An aspartate in a loop of RsmD, a bacterial 16S rRNA (guanine(966)-N(2))-methyltransferase, marks this binding site, with proline-rich stretches on either side. The design is a 63-residue helical minibinder.

Target sequence: MMRIVAGAAKGRRLVAPKGFDVRPTTDRVKEALFSSLQPLLPGARVLDLYAGSGGLGLEALSRGAAVVTFVERAQPAVTALRRNIETVGLPGATVVVGDVAKALRGEVEGGPFDLVLADPPYRMPEAELAAVLKALAGHLTDGAAVVIERAARDGSPPWPADLLPGSPRRYGDTALHRADRVPPPEPNHPGQE

Starting binder: SDEEDEREIRRLLREIRRAGQHRLMRSFRRKFRKIKRFDPRDRRFAYRYLIRLLRRYLDYLDQ

In silico complex, binder last:
Amino acid sequence: MMRIVAGAAKGRRLVAPKGFDVRPTTDRVKEALFSSLQPLLPGARVLDLYAGSGGLGLEALSRGAAVVTFVERAQPAVTALRRNIETVGLPGATVVVGDVAKALRGEVEGGPFDLVLADPPYRMPEAELAAVLKALAGHLTDGAAVVIERAARDGSPPWPADLLPGSPRRYGDTALHRADRVPPPEPNHPGQE
Amino acid sequence: SDEEDEREIRRLLREIRRAGQHRLMRSFRRKFRKIKRFDPRDRRFAYRYLIRLLRRYLDYLDQ
């Protein structure tokens, strides 16, 4: 059973999308991830890509994020997500129904974002993921974190140059990959201090 | 302590400025100011996170 692990909505139970076998991020994985993210969360603007039922983004909201924007295209997932937003009962949630790549070509409500949480479909082509990660640059604050959940066997995401990767964390068959946004260096200007 | 962490953040910001990264230095200084207003426990963890981030960026500039 999927539930909120900590924060203002701790213990609230979330529903899964109708008609899908969903492998939710376990409580253990959520606790480990969000303990490491806690320094970012107070007042943060968060983007939850491939949001599903919203388990990751709603955890962030419960732990003090000011805004969470959820992007999800599958109607059963959107239905569950909206119900789960009501169950959590906290302000700051916005749902964008649509394709992630298409949404990122325009402005995304609630940005620029301090944290991106993404759980892309298991069989997403690597080139498609690379394009999404590249498109994120225009939507991020300096020093924003990007977290991607993917199968442990899939290896490092195709990070663009402005997303500096850290060491992944593995939990059984799942790995969490994190990168921090570092924009390209400015030209050197001696004397500007 | 918070005081030690604040001194280190200021030192790292000066290093970013010295590297010619003035816009980025100001951006991280704003993050530092925001963190100062956090509750004490959150602030302590956020300071340590900011220090790690600034050190990673300075290492990146040296490449």

All structures here are models, and every effect on binding is a computed estimate that no experiment has checked.

The binder's helix 2 meets that aspartate, Asp142, while helix 3 runs from target Pro39 past Asp180 to Pro185. Each mutant is made from, and compared with, the best design so far, called the incumbent.

## Positions 38, 53 and 56

How does F38M/L53M/R56E fare? It underperforms badly in silico, with no reliable bound pose. In the incumbent, Phe38 rests on target Pro42 and Leu53 on Gly143 and Asp180, while Arg56 forms a salt bridge with Asp180. Reversing that charge plausibly causes repulsion, though the three effects cannot be separated.

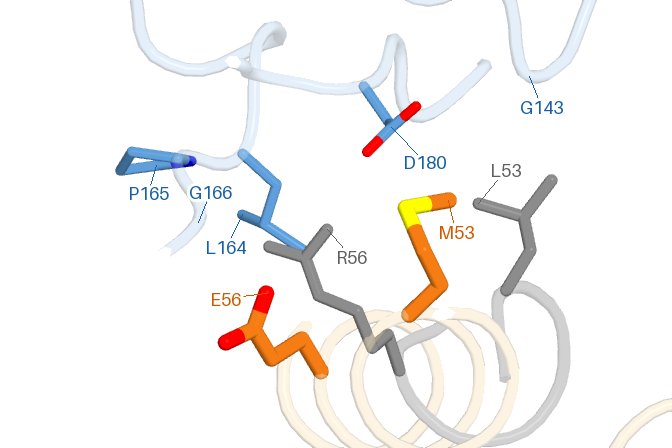
R56E and L53M, with old side chains gray and new ones orange, near target Gly143, Leu164, Pro165 and Asp180 in blue. Throughout, dashed lines are the polar contacts of just the one model drawn; a bond that most other predictions lack is treated as absent in the text.

## Position 45

What does F45L do? It is predicted to be helpful and is kept. Binder Phe45 only grazes target Pro39, whereas leucine packs against it, perhaps because the smaller, branched side chain fits the ring better. Binder Arg56 meanwhile loses its hydrogen bond to target Pro165.

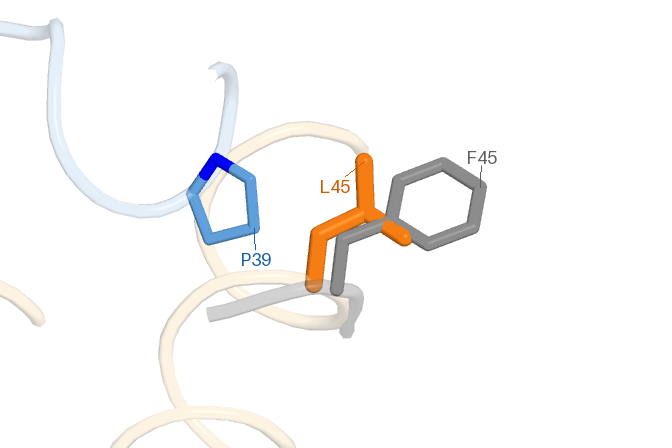
F45L beside target Pro39.

## Position 57

And Y57I, further along helix 3? It outperforms the incumbent in silico and replaces it. Tyrosine lies against target Val182 and Pro183, isoleucine against Val182 alone. Binder Arg56 regains its bond to Pro165 and Tyr60 gains packing on target Leu164, so a compact side chain may help its neighbours settle.

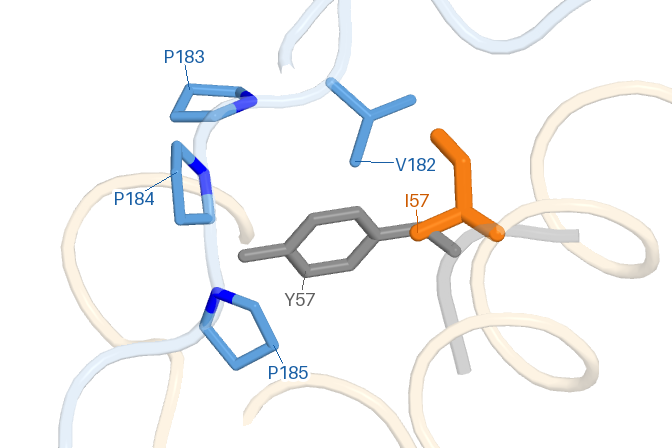
Y57I beside target Val182 through Pro185.

## Positions 24, 46 and 61

What comes of L24Q/A46S/L61K? It is predicted to be very harmful, and the binder cannot be placed with confidence. Previously, Leu24 covers target Asp142 and Pro183, Ala46 brushes Pro39, and Leu61 meets Pro185. Polar replacements probably suit these proline surfaces less well.

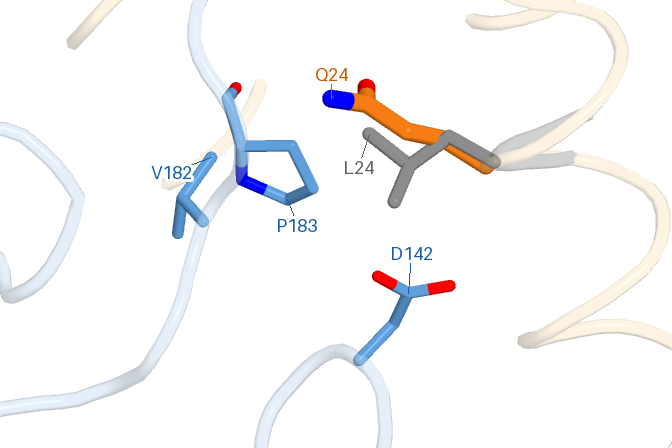
L24Q, overlaid on the incumbent's pose, near target Asp142, Val182 and Pro183.

## Positions 19, 32 and 58

How does A19M/F32Y/L58R, one mutation per helix, compare? It outperforms in silico, and all three carry forward. Binder position 19 trades a faint contact with target His189 for one with Gln192, and the others have no lasting contact before or after. The contacts do not explain the gain.

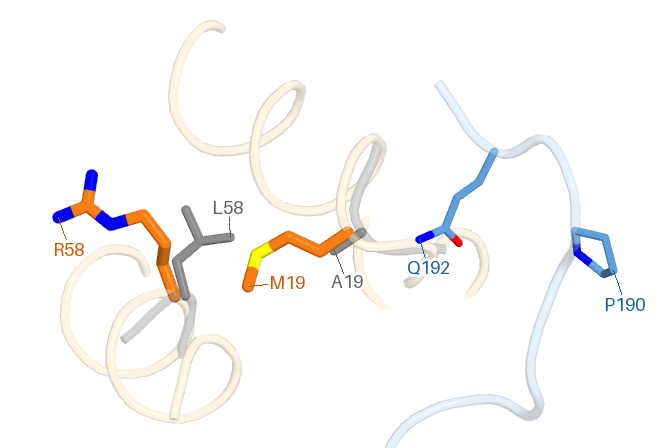
A19M and L58R, with target Pro190 and Gln192.

## Positions 42, 50 and 60

What about D42E/L50N/Y60H? The set is predicted to be helpful and gives a new incumbent. Glu42 still packs against target Pro42, position 50 still lacks a stable contact, and His60 keeps target Leu164 but drops Val182. Binder Lys31 also loses its links to target Asp114 and Thr141, leaving the benefit unexplained.

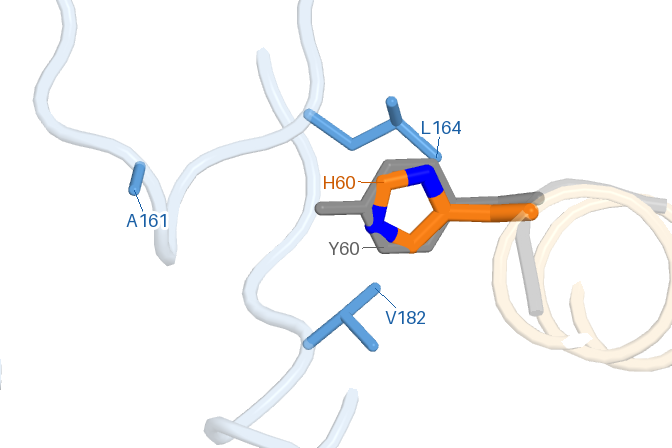
Y60H near target Ala161, Leu164 and Val182.

## Glutamine at 61

What is the effect of L61Q? It underperforms in silico and is dropped. Both side chains merely skim target Val182 and Pro185. Leucine may suit those nonpolar neighbours better, but such light contacts are weak evidence.

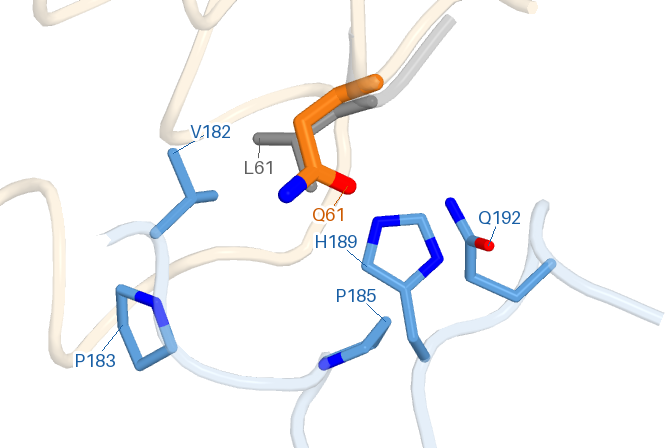
L61Q near target Val182, Pro183, Pro185 and His189.

## Positions 19, 23 and 42

Where does M19S/R23L/E42D land? It underperforms by a wide margin in silico. Ser19 and Asp42 lose their target contacts, while Leu23 holds target Glu186 as arginine does. Binder Gln21 shifts from target Pro185 and Glu186 to the Pro183 backbone, which may contribute to the cost.

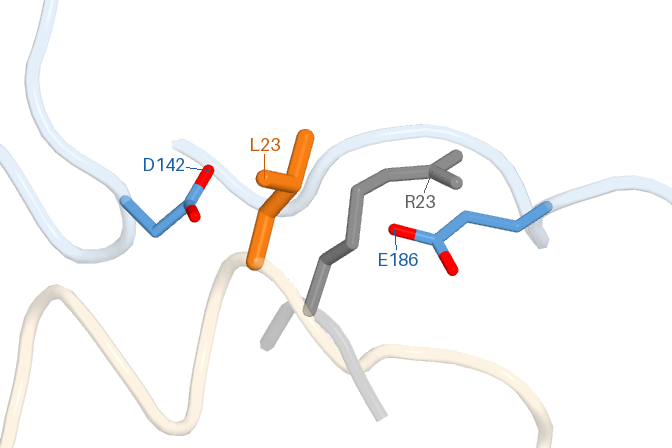
R23L near target Asp142 and Glu186.

## Position 21

How does the loop mutation Q21M turn out? It is predicted to be harmful. Methionine keeps the packing on target Pro185 but loses Glu186. Its side chain cannot donate glutamine's hydrogen bond to that residue's backbone, a likely reason for the decline.

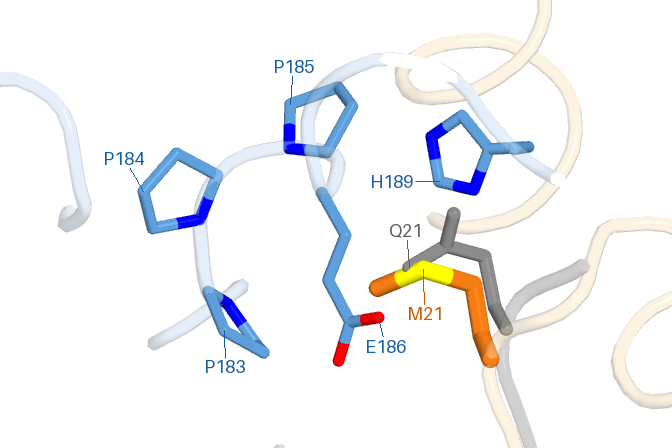
Q21M beside target Pro183 through Glu186.

## Positions 19, 31 and 53

What happens with M19L/K31Q/L53A? The mutant underperforms severely in silico and finds no dependable pose. The incumbent's Met19 is peripheral, but Lys31 hydrogen-bonds to the backbone of target Asp142, and Leu53 covers Gly143 and Asp180. Alanine could leave a cavity, and glutamine might miss the bond.

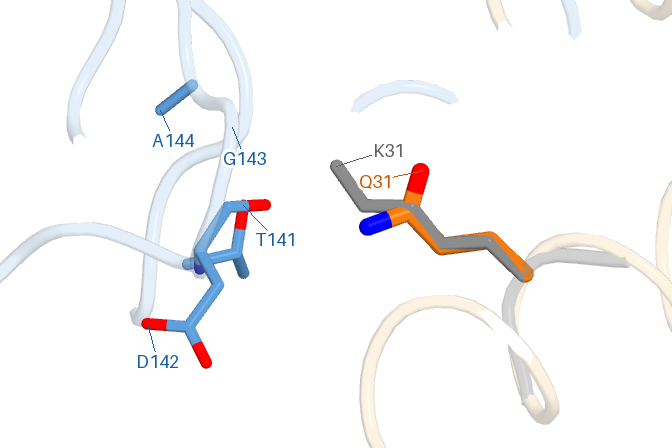
K31Q, overlaid on the incumbent's pose, beside target Thr141 through Ala144.

## Positions 19, 20 and 42

And M19R/G20R/E42Q? It is predicted to be very harmful, despite added contacts. Arg19 makes no stable contact, but Arg20 reaches target Asn188, and Gln42 keeps Pro42 while bonding to the backbone of target Gln38. The contacts offer no clear cause, though replacing glycine could strain the binder's loop.

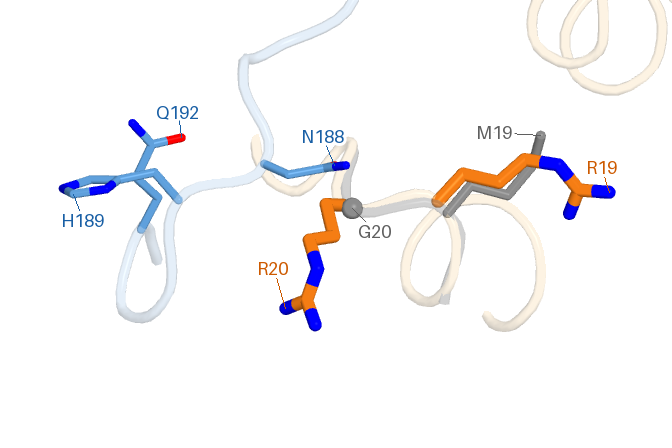
G20R and M19R near target Asn188, His189 and Gln192.

## Positions 46, 53 and 61

How does A46N/L53F/L61Y perform? It greatly underperforms in silico, leaving the binding mode uncertain. All three side chains grow. The incumbent's Ala46 and Leu61 make only glancing contacts, but Leu53 sits against target Gly143 and Asp180, where a ring may not fit.

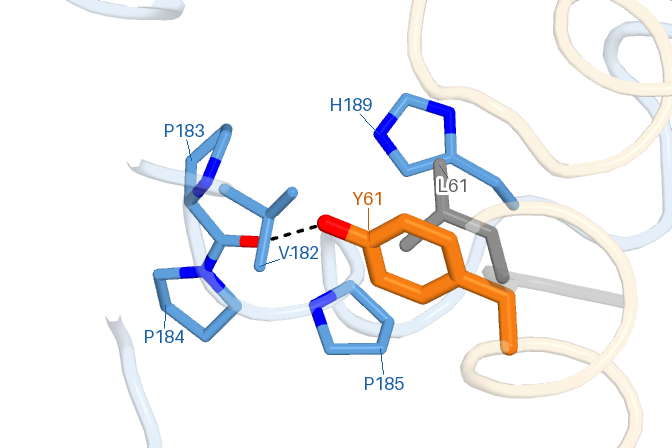
L61Y near target Val182 through Pro185, and His189.

## Positions 23, 38 and 53

What does R23H/F38L/L53F bring? It too is predicted to be very harmful, with no convincing pose. It alters binder residues that meet target Glu186, Pro42 and the Gly143–Asp180 patch, respectively. L53F is shared with the previous mutant, which casts suspicion on it without isolating it.

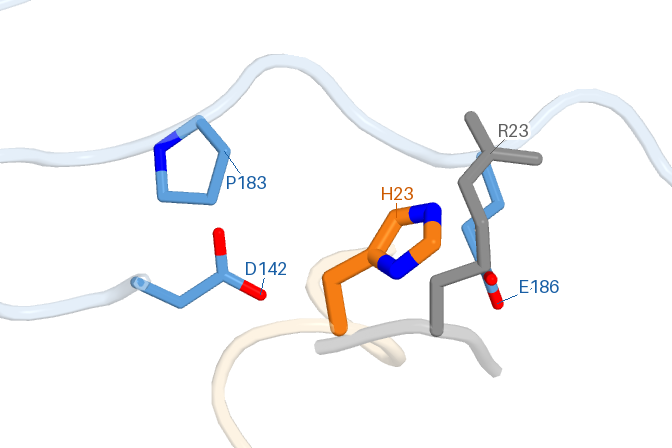
R23H near target Asp142, Pro183 and Glu186.

## Positions 38, 49 and 56

What is the verdict on F38L/Y49H/R56D? It underperforms heavily in silico, and no trustworthy complex emerges. The incumbent's Tyr49 covers target Pro39 and Leu40 and hydrogen-bonds to Arg178, a span histidine may not match. Binder Phe38 gives up its ring beside target Pro42, and Asp56 would face the like charge of Asp180.

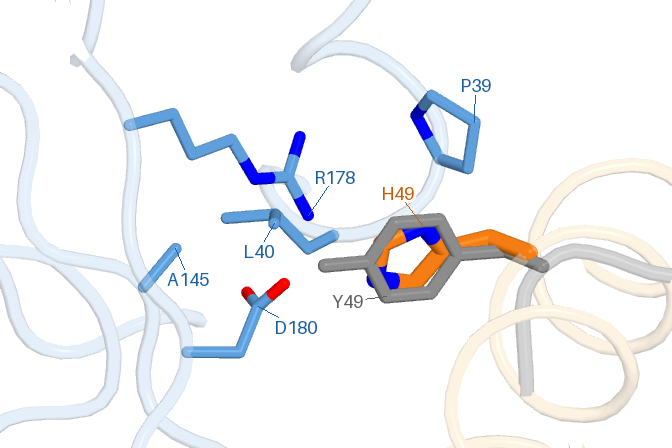
Y49H near target Pro39, Leu40, Arg178 and Asp180.

## Aspartate at 61

How does L61D compare? It is predicted to be very harmful. Leucine's light contacts vanish, binder Gln21 and His22 lose their hydrogen bonds to target Glu186, and Phe28 leaves Asp142. Binder Arg23 gains a salt bridge to Asp142 but nears target Arg181. A charge beside nonpolar residues seems to unsettle this end of the interface.

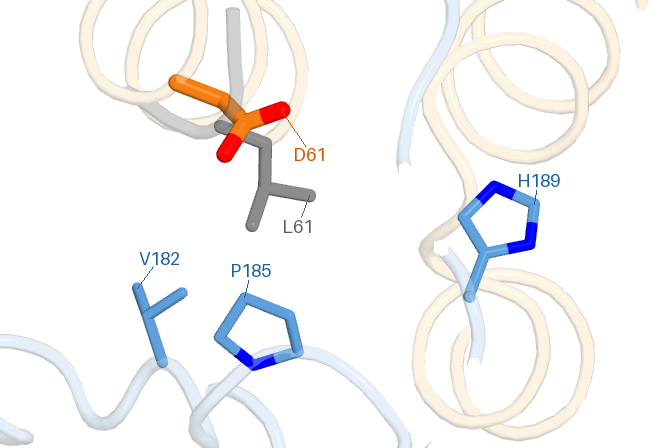
L61D near target Val182, Pro185 and His189.

## Position 23

What does R23M change? It is predicted to be harmless, about level with the incumbent, which stays. Methionine retains the packing and main-chain hydrogen bond to target Glu186, and binder Leu24 adds a main-chain bond there. Arginine's charge appears dispensable.

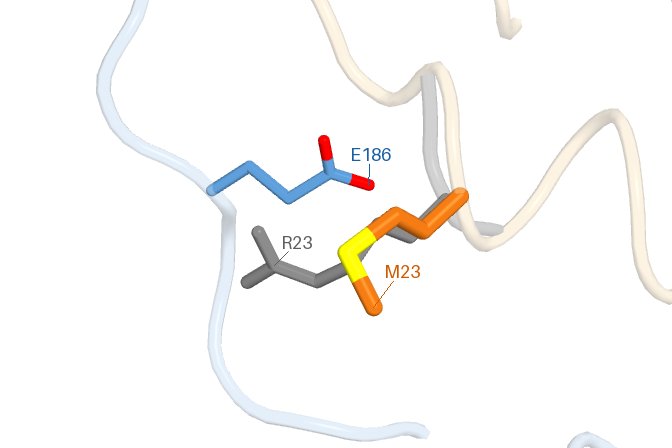
R23M beside target Glu186.

## The resulting design

The best design carries A19M/F32Y/D42E/F45L/L50N/Y57I/L58R/Y60H. It far outperforms the start in silico, and its interface is predicted with confidence.

Final binder: SDEEDEREIRRLLREIRRMGQHRLMRSFRRKYRKIKRFDPRERRLAYRYNIRLLRRIRDHLDQ

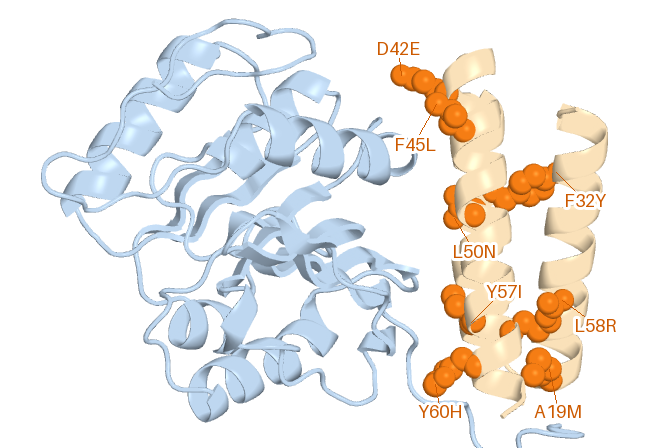
The final complex, with the target pale blue, the binder pale orange and side chains changed from the start as orange spheres.

What does this target want from a binder? Along helix 3, the predictions favor aliphatic side chains: Leu45 on target Pro39 and Ile57 on Val182. Between them, they favor keeping Tyr49 to pack and bond to target Arg178, Leu53 to cover Gly143, and Arg56 to pair with Asp180, although these three are only changed in combinations.

Elsewhere, the favored binder surrounds target Asp142 with nonpolar Leu24 and Phe28 and hydrogen-bonding Ser27 and Lys31, and rests Phe38 on Pro42. It holds target Glu186 through the Gln21 amide and the main chain at positions 22 and 23.

The predictions argue against losing that amide or putting glutamine, and especially aspartate, at binder position 61. More tentatively, they disfavor an acid at 56 and any of the tested replacements for Leu53.